The target is a protein annotated as acetolactate synthase, and the chain used here may be only one domain of it. The site combines a helical surface, a strand near the N-terminus and several neighbouring loop and strand residues. The binder is a 118-residue nanobody. All the complexes are computer models, and every binding outcome is a prediction drawn from them, with nothing measured.

Target sequence: MKLAAALVLAATPALAIDVPSGQPVDLQEVLVDEIGAETWLRFRFTAPQIARDGGHIGHAQAGPDMAFLCDTLVIPYMAQYALAGDMIVISLADRVTEFGAVDPDATQFFEAFRVNGDTCIWEAL

Starting nanobody: EVQLVESGGGLVQPGGSLRLSCTASGMISRILAMGWYRQAPGNQRELAATIMGSGRTMYADSVKGRFTISRDKNTVYLQMNSLKPEDTAVYYCHLFILTPSGEFREYWGQGTQVTVSS

In silico complex, binder last:
Amino acid sequence: MKLAAALVLAATPALAIDVPSGQPVDLQEVLVDEIGAETWLRFRFTAPQIARDGGHIGHAQAGPDMAFLCDTLVIPYMAQYALAGDMIVISLADRVTEFGAVDPDATQFFEAFRVNGDTCIWEAL
Amino acid sequence: EVQLVESGGGLVQPGGSLRLSCTASGMISRILAMGWYRQAPGNQRELAATIMGSGRTMYADSVKGRFTISRDKNTVYLQMNSLKPEDTAVYYCHLFILTPSGEFREYWGQGTQVTVSS
């Protein structure tokens, strides 16, 4: 059985954060996604500079950005809102997208992490 | 509110060293990240080095092995060794915090010129 239910936590204020590459990123939403016996927290950001058209930030530069966000924003956010999860997924999209919808014009990058104390440990898939 | 005081820049010959410092003061509940971004003319501001609340550090690939970041309470230090002309930039202290009211806030210093010139 696959548990496909996701609880949307509205991103209350717009959260614009400077990241290592220097690109602007904004938190779009946070989802609580139950997958089997695990809880996955999905932090979805917009990052216009990753766009295929007019952008110039590729995955190699965006990877460190996502790791930085995990340690500096996601972990404190989880503590502030009493969230717990087995996996953290951070995504960047060049525009606002609906979770689960196909948008062939949008560029998205993802990274997964597990939390160990105050740090995020990168997880391959 | 929150203030950042930067020091330690200047002019140095290639191969030389400089030490930058930045001190944060004001209404801070927790420091989430503190470090330096740098900007050379015509370029986008980019990370040089940062130390996060956990003590974990991140460095630009171009400075690894030459720069060392460290923190003592609300002061962060950047030891810059083996300086090269391409390190010439304005270095901005960057502070990311959680306020006592639970808000995420970001602050920037006024910038410190580092010039590496023969």
């Amino acid at each position: 059985m696959k548990l496909a239910a996701a609880l949307v936590l509205a991103a209350t204020p717009a959260l614009a954060i400077d990241v290592p590459s220097g690109q602007p990123v904004d938190l779009q939403e946070v989802l609580v996604d139950e997958i089997g016996a695990e809880t996955w927290l999905r932090f979805r950001f917009t990052a216009p500079q990753i766009a295929r058209d007019g952008g110039h930030i590729g995955h190699a530069q965006a990877g460190p950005d996502m790791a930085f966000l995990c340690d500096t924003l996601v972990i404190p956010y989880m503590a502030q809102y009493a969230l717990a999860g087995d996996m953290i997924v951070i995504s960047l999209a060049d525009r606002v997208t609906e979770f689960g919808a196909v948008d062939p014009d949008a560029t998205q990058f993802f990274e997964a992490f597990r939390v160990n104390g105050d740090t995020c440990i990168w997880e391959a898939l | 509110e929150v203030q950042l005081v930067e020091s330690g820049g200047g002019l140095v010959q290639p191969g030389g060293s400089l030490r930058l410092s930045c001190t944060a003061s004001g209404m801070i509940s927790r420091i989430l990240a503190m470090g330096w971004y740098r900007q050379a003319p015509g370029n986008q501001r980019e990370l040089a080095a940062t130390i996060m609340g956990s003590g974990r550090t991140m460095y630009a690939d171009s400075v690894k092995g030459r720069f060392t970041i460290s923190r003592d309470k609300n002061t962060v230090y950047l030891q810059m060794n083996s300086l090269k002309p391409e390190d010439t930039a304005v270095y901005y202290c960057h502070l990311f915090i959680l306020t006592p009211s639970g808000e995420f806030r970001e602050y920037w210093g006024q910038g410190t010129q580092v010039t590496v010139s023969s």

Numbering runs sequentially along each chain and follows no antibody scheme. Each candidate makes one replacement in the incumbent, meaning the best nanobody so far, and is compared with it.

It seems from the prediction that M52T, placed in the starting design, is strongly unfavorable to binding. This CDR2 methionine lies against the target's helical residues F68, D71 and T72, and threonine still reaches all of them. The contacts that change are elsewhere. The binder's L32 picks up target T72 and its M58 picks up target A67, while framework Y37 loses target V19 and P20, and framework Q44 loses its hydrogen bond to the target's G22 backbone. A short, branched side chain may seat the nanobody differently on the helix, at the framework's expense. The starting design stays.

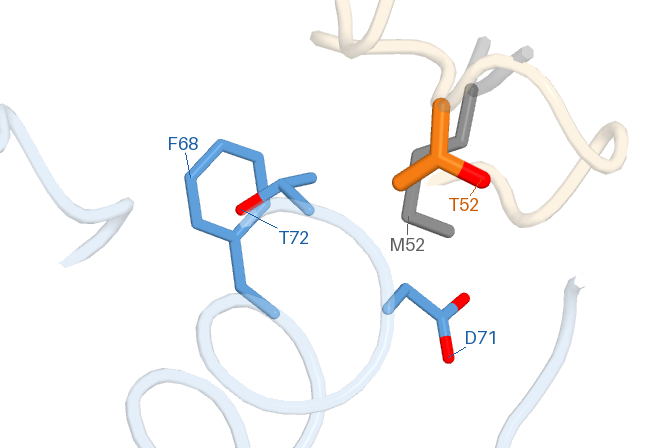
M52T beside target F68, D71 and T72, with the old side chain in gray, the new one in orange and target residues in blue. The close-ups each come from a single predicted structure, whose polar contacts are dashed; the text counts only contacts that most of the models share.

The E106D variant's predicted grip on the target is far looser than before. In CDR3, E106 rests against the target's strand residue D18 and hydrogen-bonds to its backbone, even though both side chains are negative. With aspartate, the model finds no reliable placement for the binder. The likely problem is that the replacement keeps the repulsion while shortening the reach that allows the hydrogen bond.

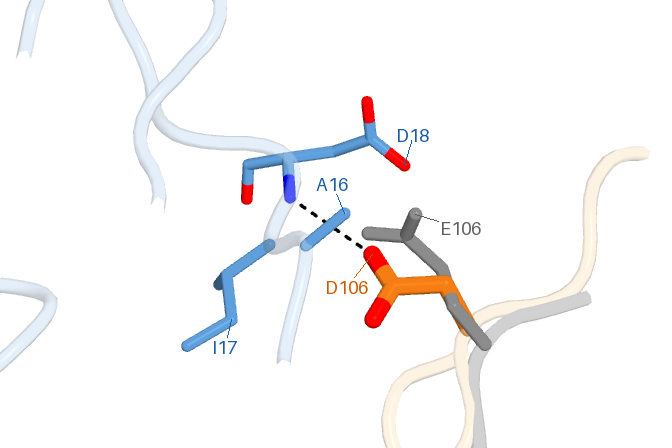
E106D with target A16, I17 and D18.

When introduced into the starting design, E106Q is predicted to improve binding. Glutamine keeps the contact with target D18 and the hydrogen bond to its backbone, adds a bond to the A16 backbone and lies against I17. The binder's Q44 also gains contact with target G22. Glutamine is as long as glutamate, but its amide is neutral and can donate hydrogen bonds as well as accept them, which plausibly suits an exposed strand bearing an acid. The E106Q variant becomes the incumbent.

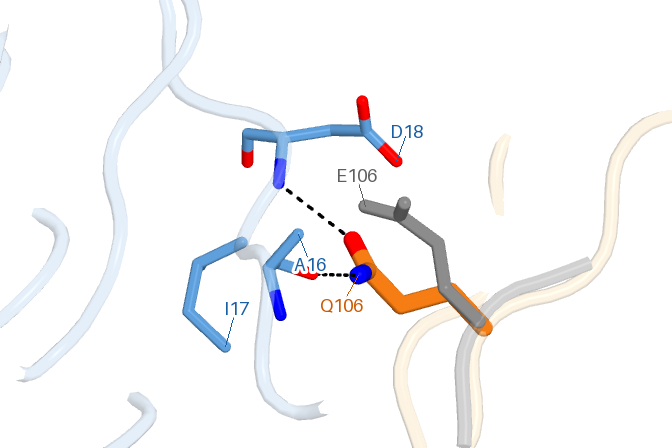
E106Q with target A16, I17 and D18.

With M58V in place, the binder is expected to hold the target much more loosely. The incumbent's M58, in CDR2, spans target P20, P64 and F68, linking a loop to the helical surface. The valine variant yields no trustworthy complex. Presumably a short, branched side chain cannot cover the distance that flexible methionine does, so M58 stays.

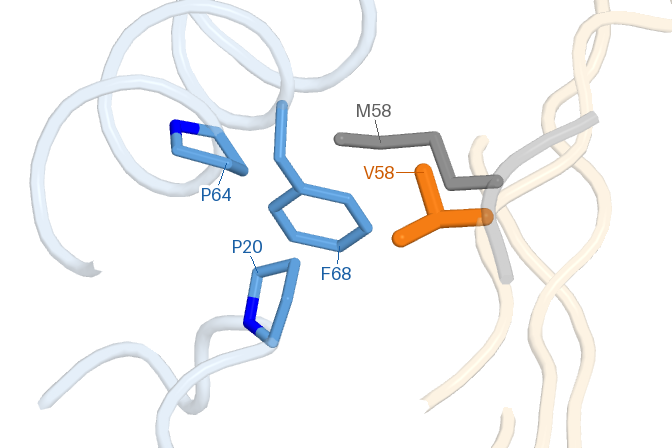
M58V with target P20, P64 and F68.

In the model, S54R appears unfavorable to binding. The CDR2 serine touches the target's loop residue D118, and arginine keeps that contact while adding a salt bridge to it. Meanwhile the binder's F96 loses contact with target I17. An exposed salt bridge may repay little of the cost of desolvating and ordering a long side chain, though the contacts do not settle the cause. The incumbent is unchanged.

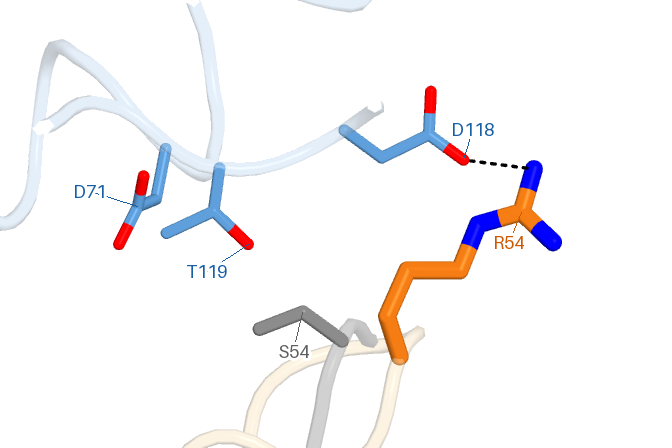
S54R with target D71, D118 and T119.

The H94S variant's computed hold on the target is far weaker than the incumbent's. H94, at the base of CDR3, only grazes target D18 and F68, yet with serine there the binding arrangement becomes uncertain. Such light contacts do not explain so large a loss. The ring may fill space or support neighbouring binder residues, and it is retained.

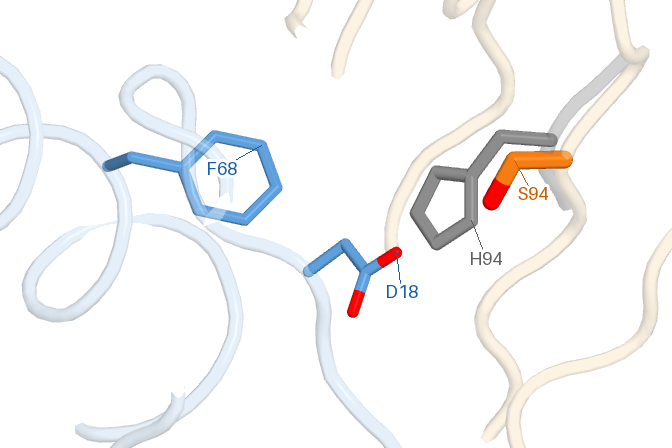
H94S with target D18 and F68.

Introducing A33Y is predicted to impair binding severely. This CDR1 alanine sits against target F68, which the binder's T50, M52 and M58 also touch. No dependable pose emerges for the tyrosine variant. Another aromatic ring can look attractive beside a phenylalanine, but there is probably no room for one in so crowded a spot.

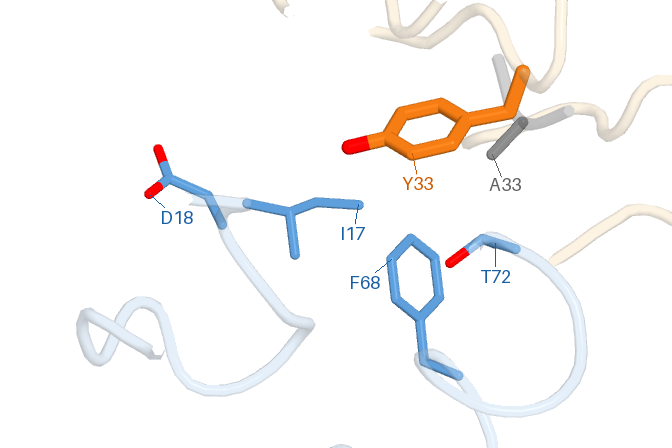
A33Y with target I17, D18, F68 and T72.

Once H94K is made, the modelled binder holds the target far more loosely. Lysine could in principle turn histidine's faint contact with target D18 into a salt bridge, but the model cannot settle on a complex. Since both a small polar residue and a long cation fare badly here, I would infer that histidine's compact, flat shape matters. The incumbent keeps it.

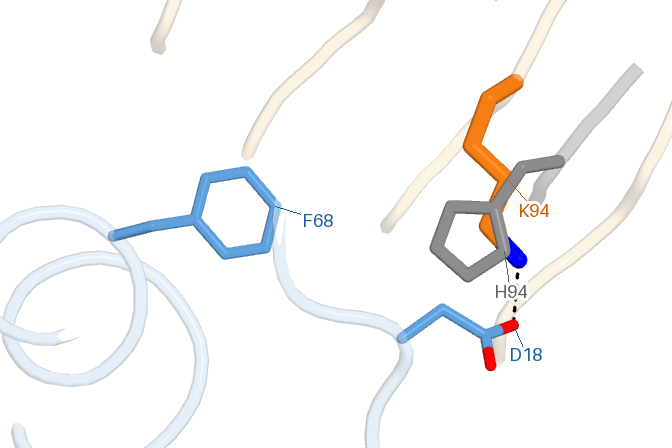
H94K with target D18 and F68.

Placed in the incumbent, Q106N looks unfavorable to predicted binding. Asparagine retains the hydrogen bond to the target's A16 backbone and still touches D18, but gives up the D18 backbone bond and the contact with I17. Elsewhere, the binder's Q44 loses its bonds to the backbone of target S21 and G22, along with its close contact with G22. New contacts from binder M58 to target A67 and binder H94 to target D18 evidently do not compensate. The amide seems to need glutamine's extra carbon to engage the strand fully, so Q106 stays.

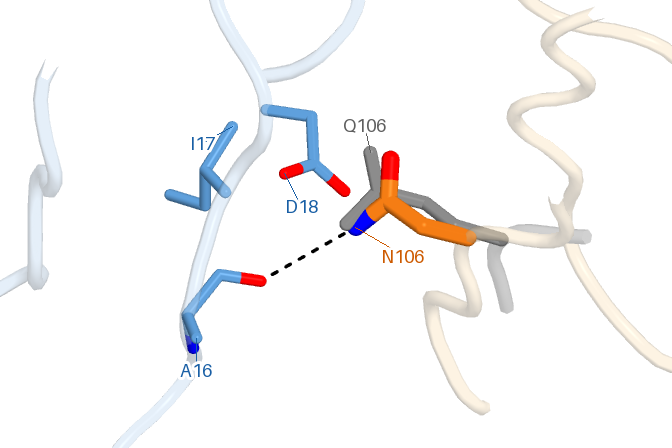
Q106N with target A16, I17 and D18.

The F96L variant's predicted grip is about as tight as before. In CDR3, leucine meets target I17 and T72 just as phenylalanine does, while the binder's F104 trades a contact with target Y77 for one with I17. This suggests that hydrophobic bulk is enough at position 96 and that the aromatic ring is dispensable. With no clear gain, the incumbent keeps F96.

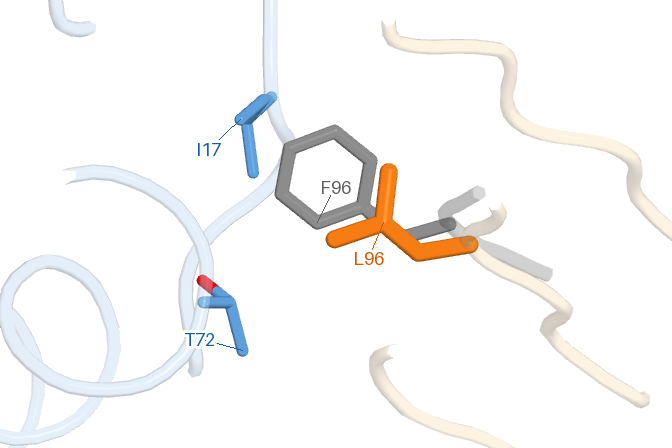
F96L with target I17 and T72.

When Q106L goes into this binder, computed binding suffers heavily. Glutamine hydrogen-bonds to the backbone of target A16 and D18, whereas a leucine side chain can form no such bonds, and the variant has no convincing docked position. Being neutral is apparently not enough. Taken together, the replacements at 106 point to a need for length, hydrogen bonding and no negative charge, and glutamine remains.

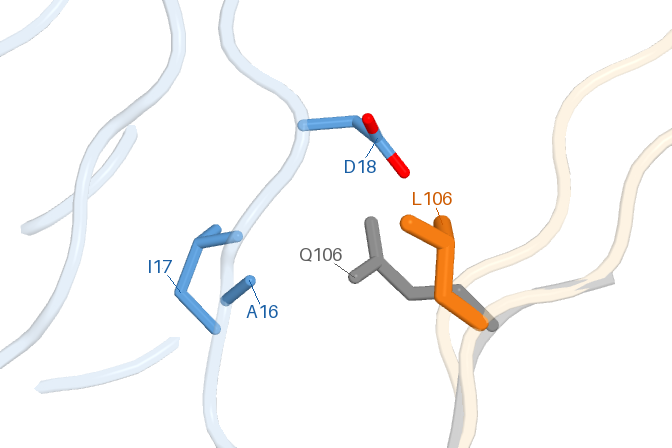
Q106L laid onto the earlier design's pose, with target A16, I17 and D18.

With S54N in place, the binder is predicted to bind the target more tightly. Asparagine keeps serine's contact with target D118 and adds a hydrogen bond to that residue's backbone. Farther away, the binder's Q44 gains a bond to target H56 and loses the one to the S21 backbone, and its M52 slips off target D71. Set beside arginine, this suggests that a compact amide reaching the backbone suits the loop better than a long cation pairing with the acid. S54N joins E106Q in the new incumbent.

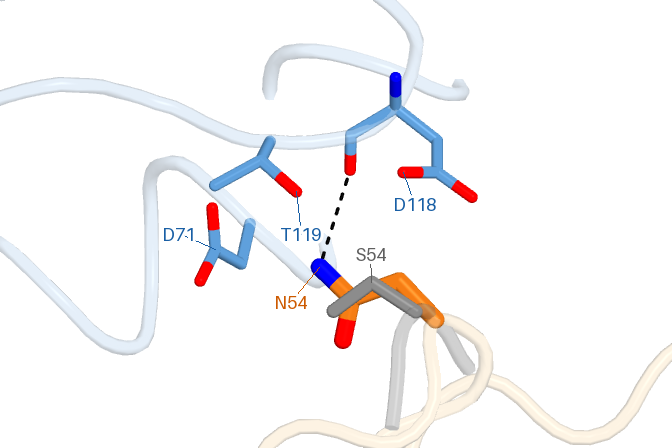
S54N with target D71, D118 and T119.

The prediction makes A33K out to be very unfavorable to binding. Alanine's methyl group fits against target F68, and with lysine the model no longer places the binder with any certainty, despite the acidic target D71 nearby. As with tyrosine, size is the simplest explanation, perhaps compounded here by burying a charge. A33 is kept.

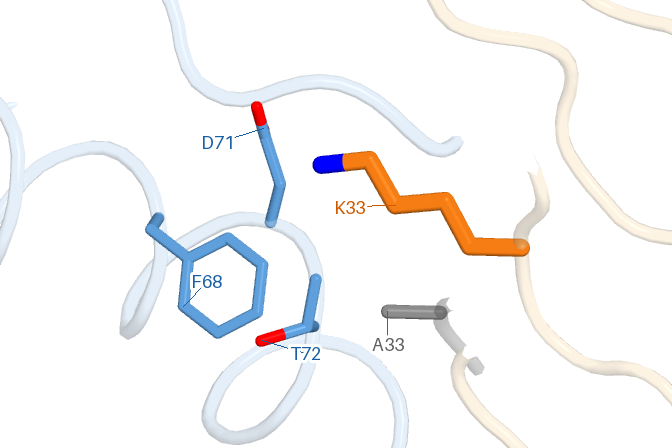
A33K with target F68, D71 and T72.

The F104D variant's expected grip on the target is much looser than before. This CDR3 phenylalanine nestles among target L15, L73, P76 and Y77, a largely nonpolar patch where strand meets helix. The aspartate variant gives no credible binding pose. Removing the ring and offering that patch a carboxylate probably sacrifices hydrophobic contact and adds a desolvation penalty. F104 stays.

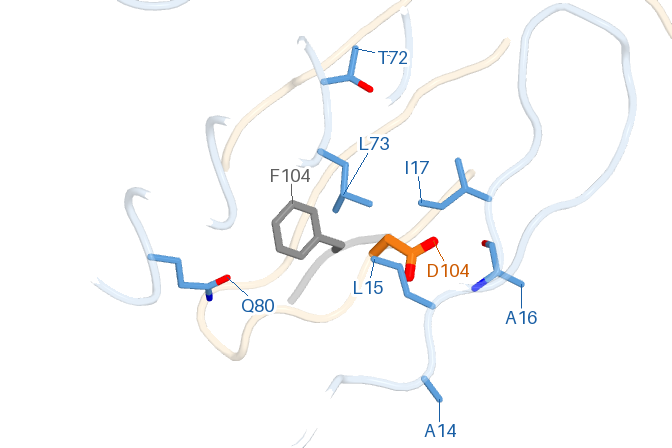
F104D laid onto the earlier design's pose, with target A14, L15, A16, I17, T72, L73 and Q80.

When introduced into the incumbent, G102N has essentially no effect on predicted binding. This CDR3 position hydrogen-bonds to target Q80 through its own backbone, and does so with either residue. The added side chain gains no contact, which fits the neutral result, and glycine is retained.

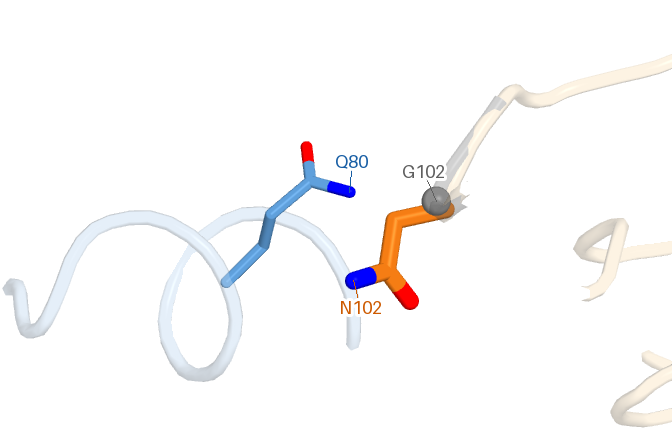
G102N with target Q80.

The best design overall is therefore S54N+E106Q. It is predicted to bind far better than the starting nanobody, and its interface is modelled with confidence. In this complex, Q106 lies against target I17 and D18 and hydrogen-bonds to both the backbone and the side chain of D18, although the earlier bond to A16 no longer appears.

Final nanobody: EVQLVESGGGLVQPGGSLRLSCTASGMISRILAMGWYRQAPGNQRELAATIMGNGRTMYADSVKGRFTISRDKNTVYLQMNSLKPEDTAVYYCHLFILTPSGEFRQYWGQGTQVTVSS

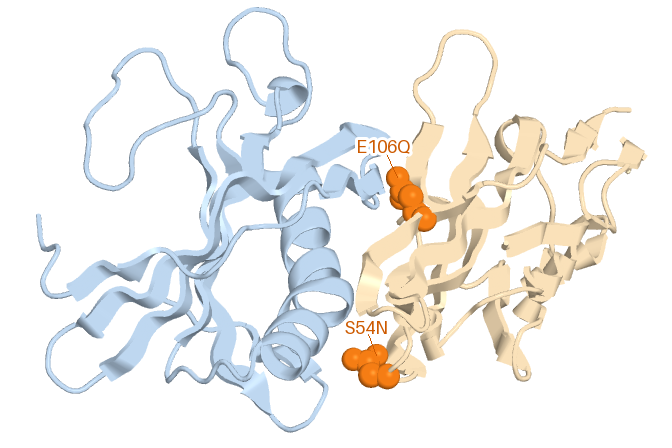
The whole final complex, with the target in pale blue, the binder in pale orange and the side chains that differ from the start as orange spheres.

For this target, the predictions favor a close nonpolar fit along the helical surface, with neutral amides beside the acids D18 and D118. Around target F68, the binder does best with a tiny side chain at 33 and long, flexible methionines at 52 and 58. Binder position 104 favors phenylalanine against target L15, L73, P76 and Y77, while 96 accepts phenylalanine or leucine. Glutamine is preferred at 106, asparagine at 54 and histidine at 94, and 102 tolerates glycine or asparagine. The model also uses binder R56 in a salt bridge with target D71, L32 against target P76, and framework Y37, Q44, L47 and W108 along the target's stretch from D18 to G22, but none of these is tested by replacement.

The predictions argue against bulk at 33, shortening 52 or 58, and an acid at 104. At 106 they disfavor acidic, shorter or purely hydrophobic side chains. They also give no support to adding a positive charge just because a target acid is close, since that lowers predicted binding at 33, 54 and 94 alike.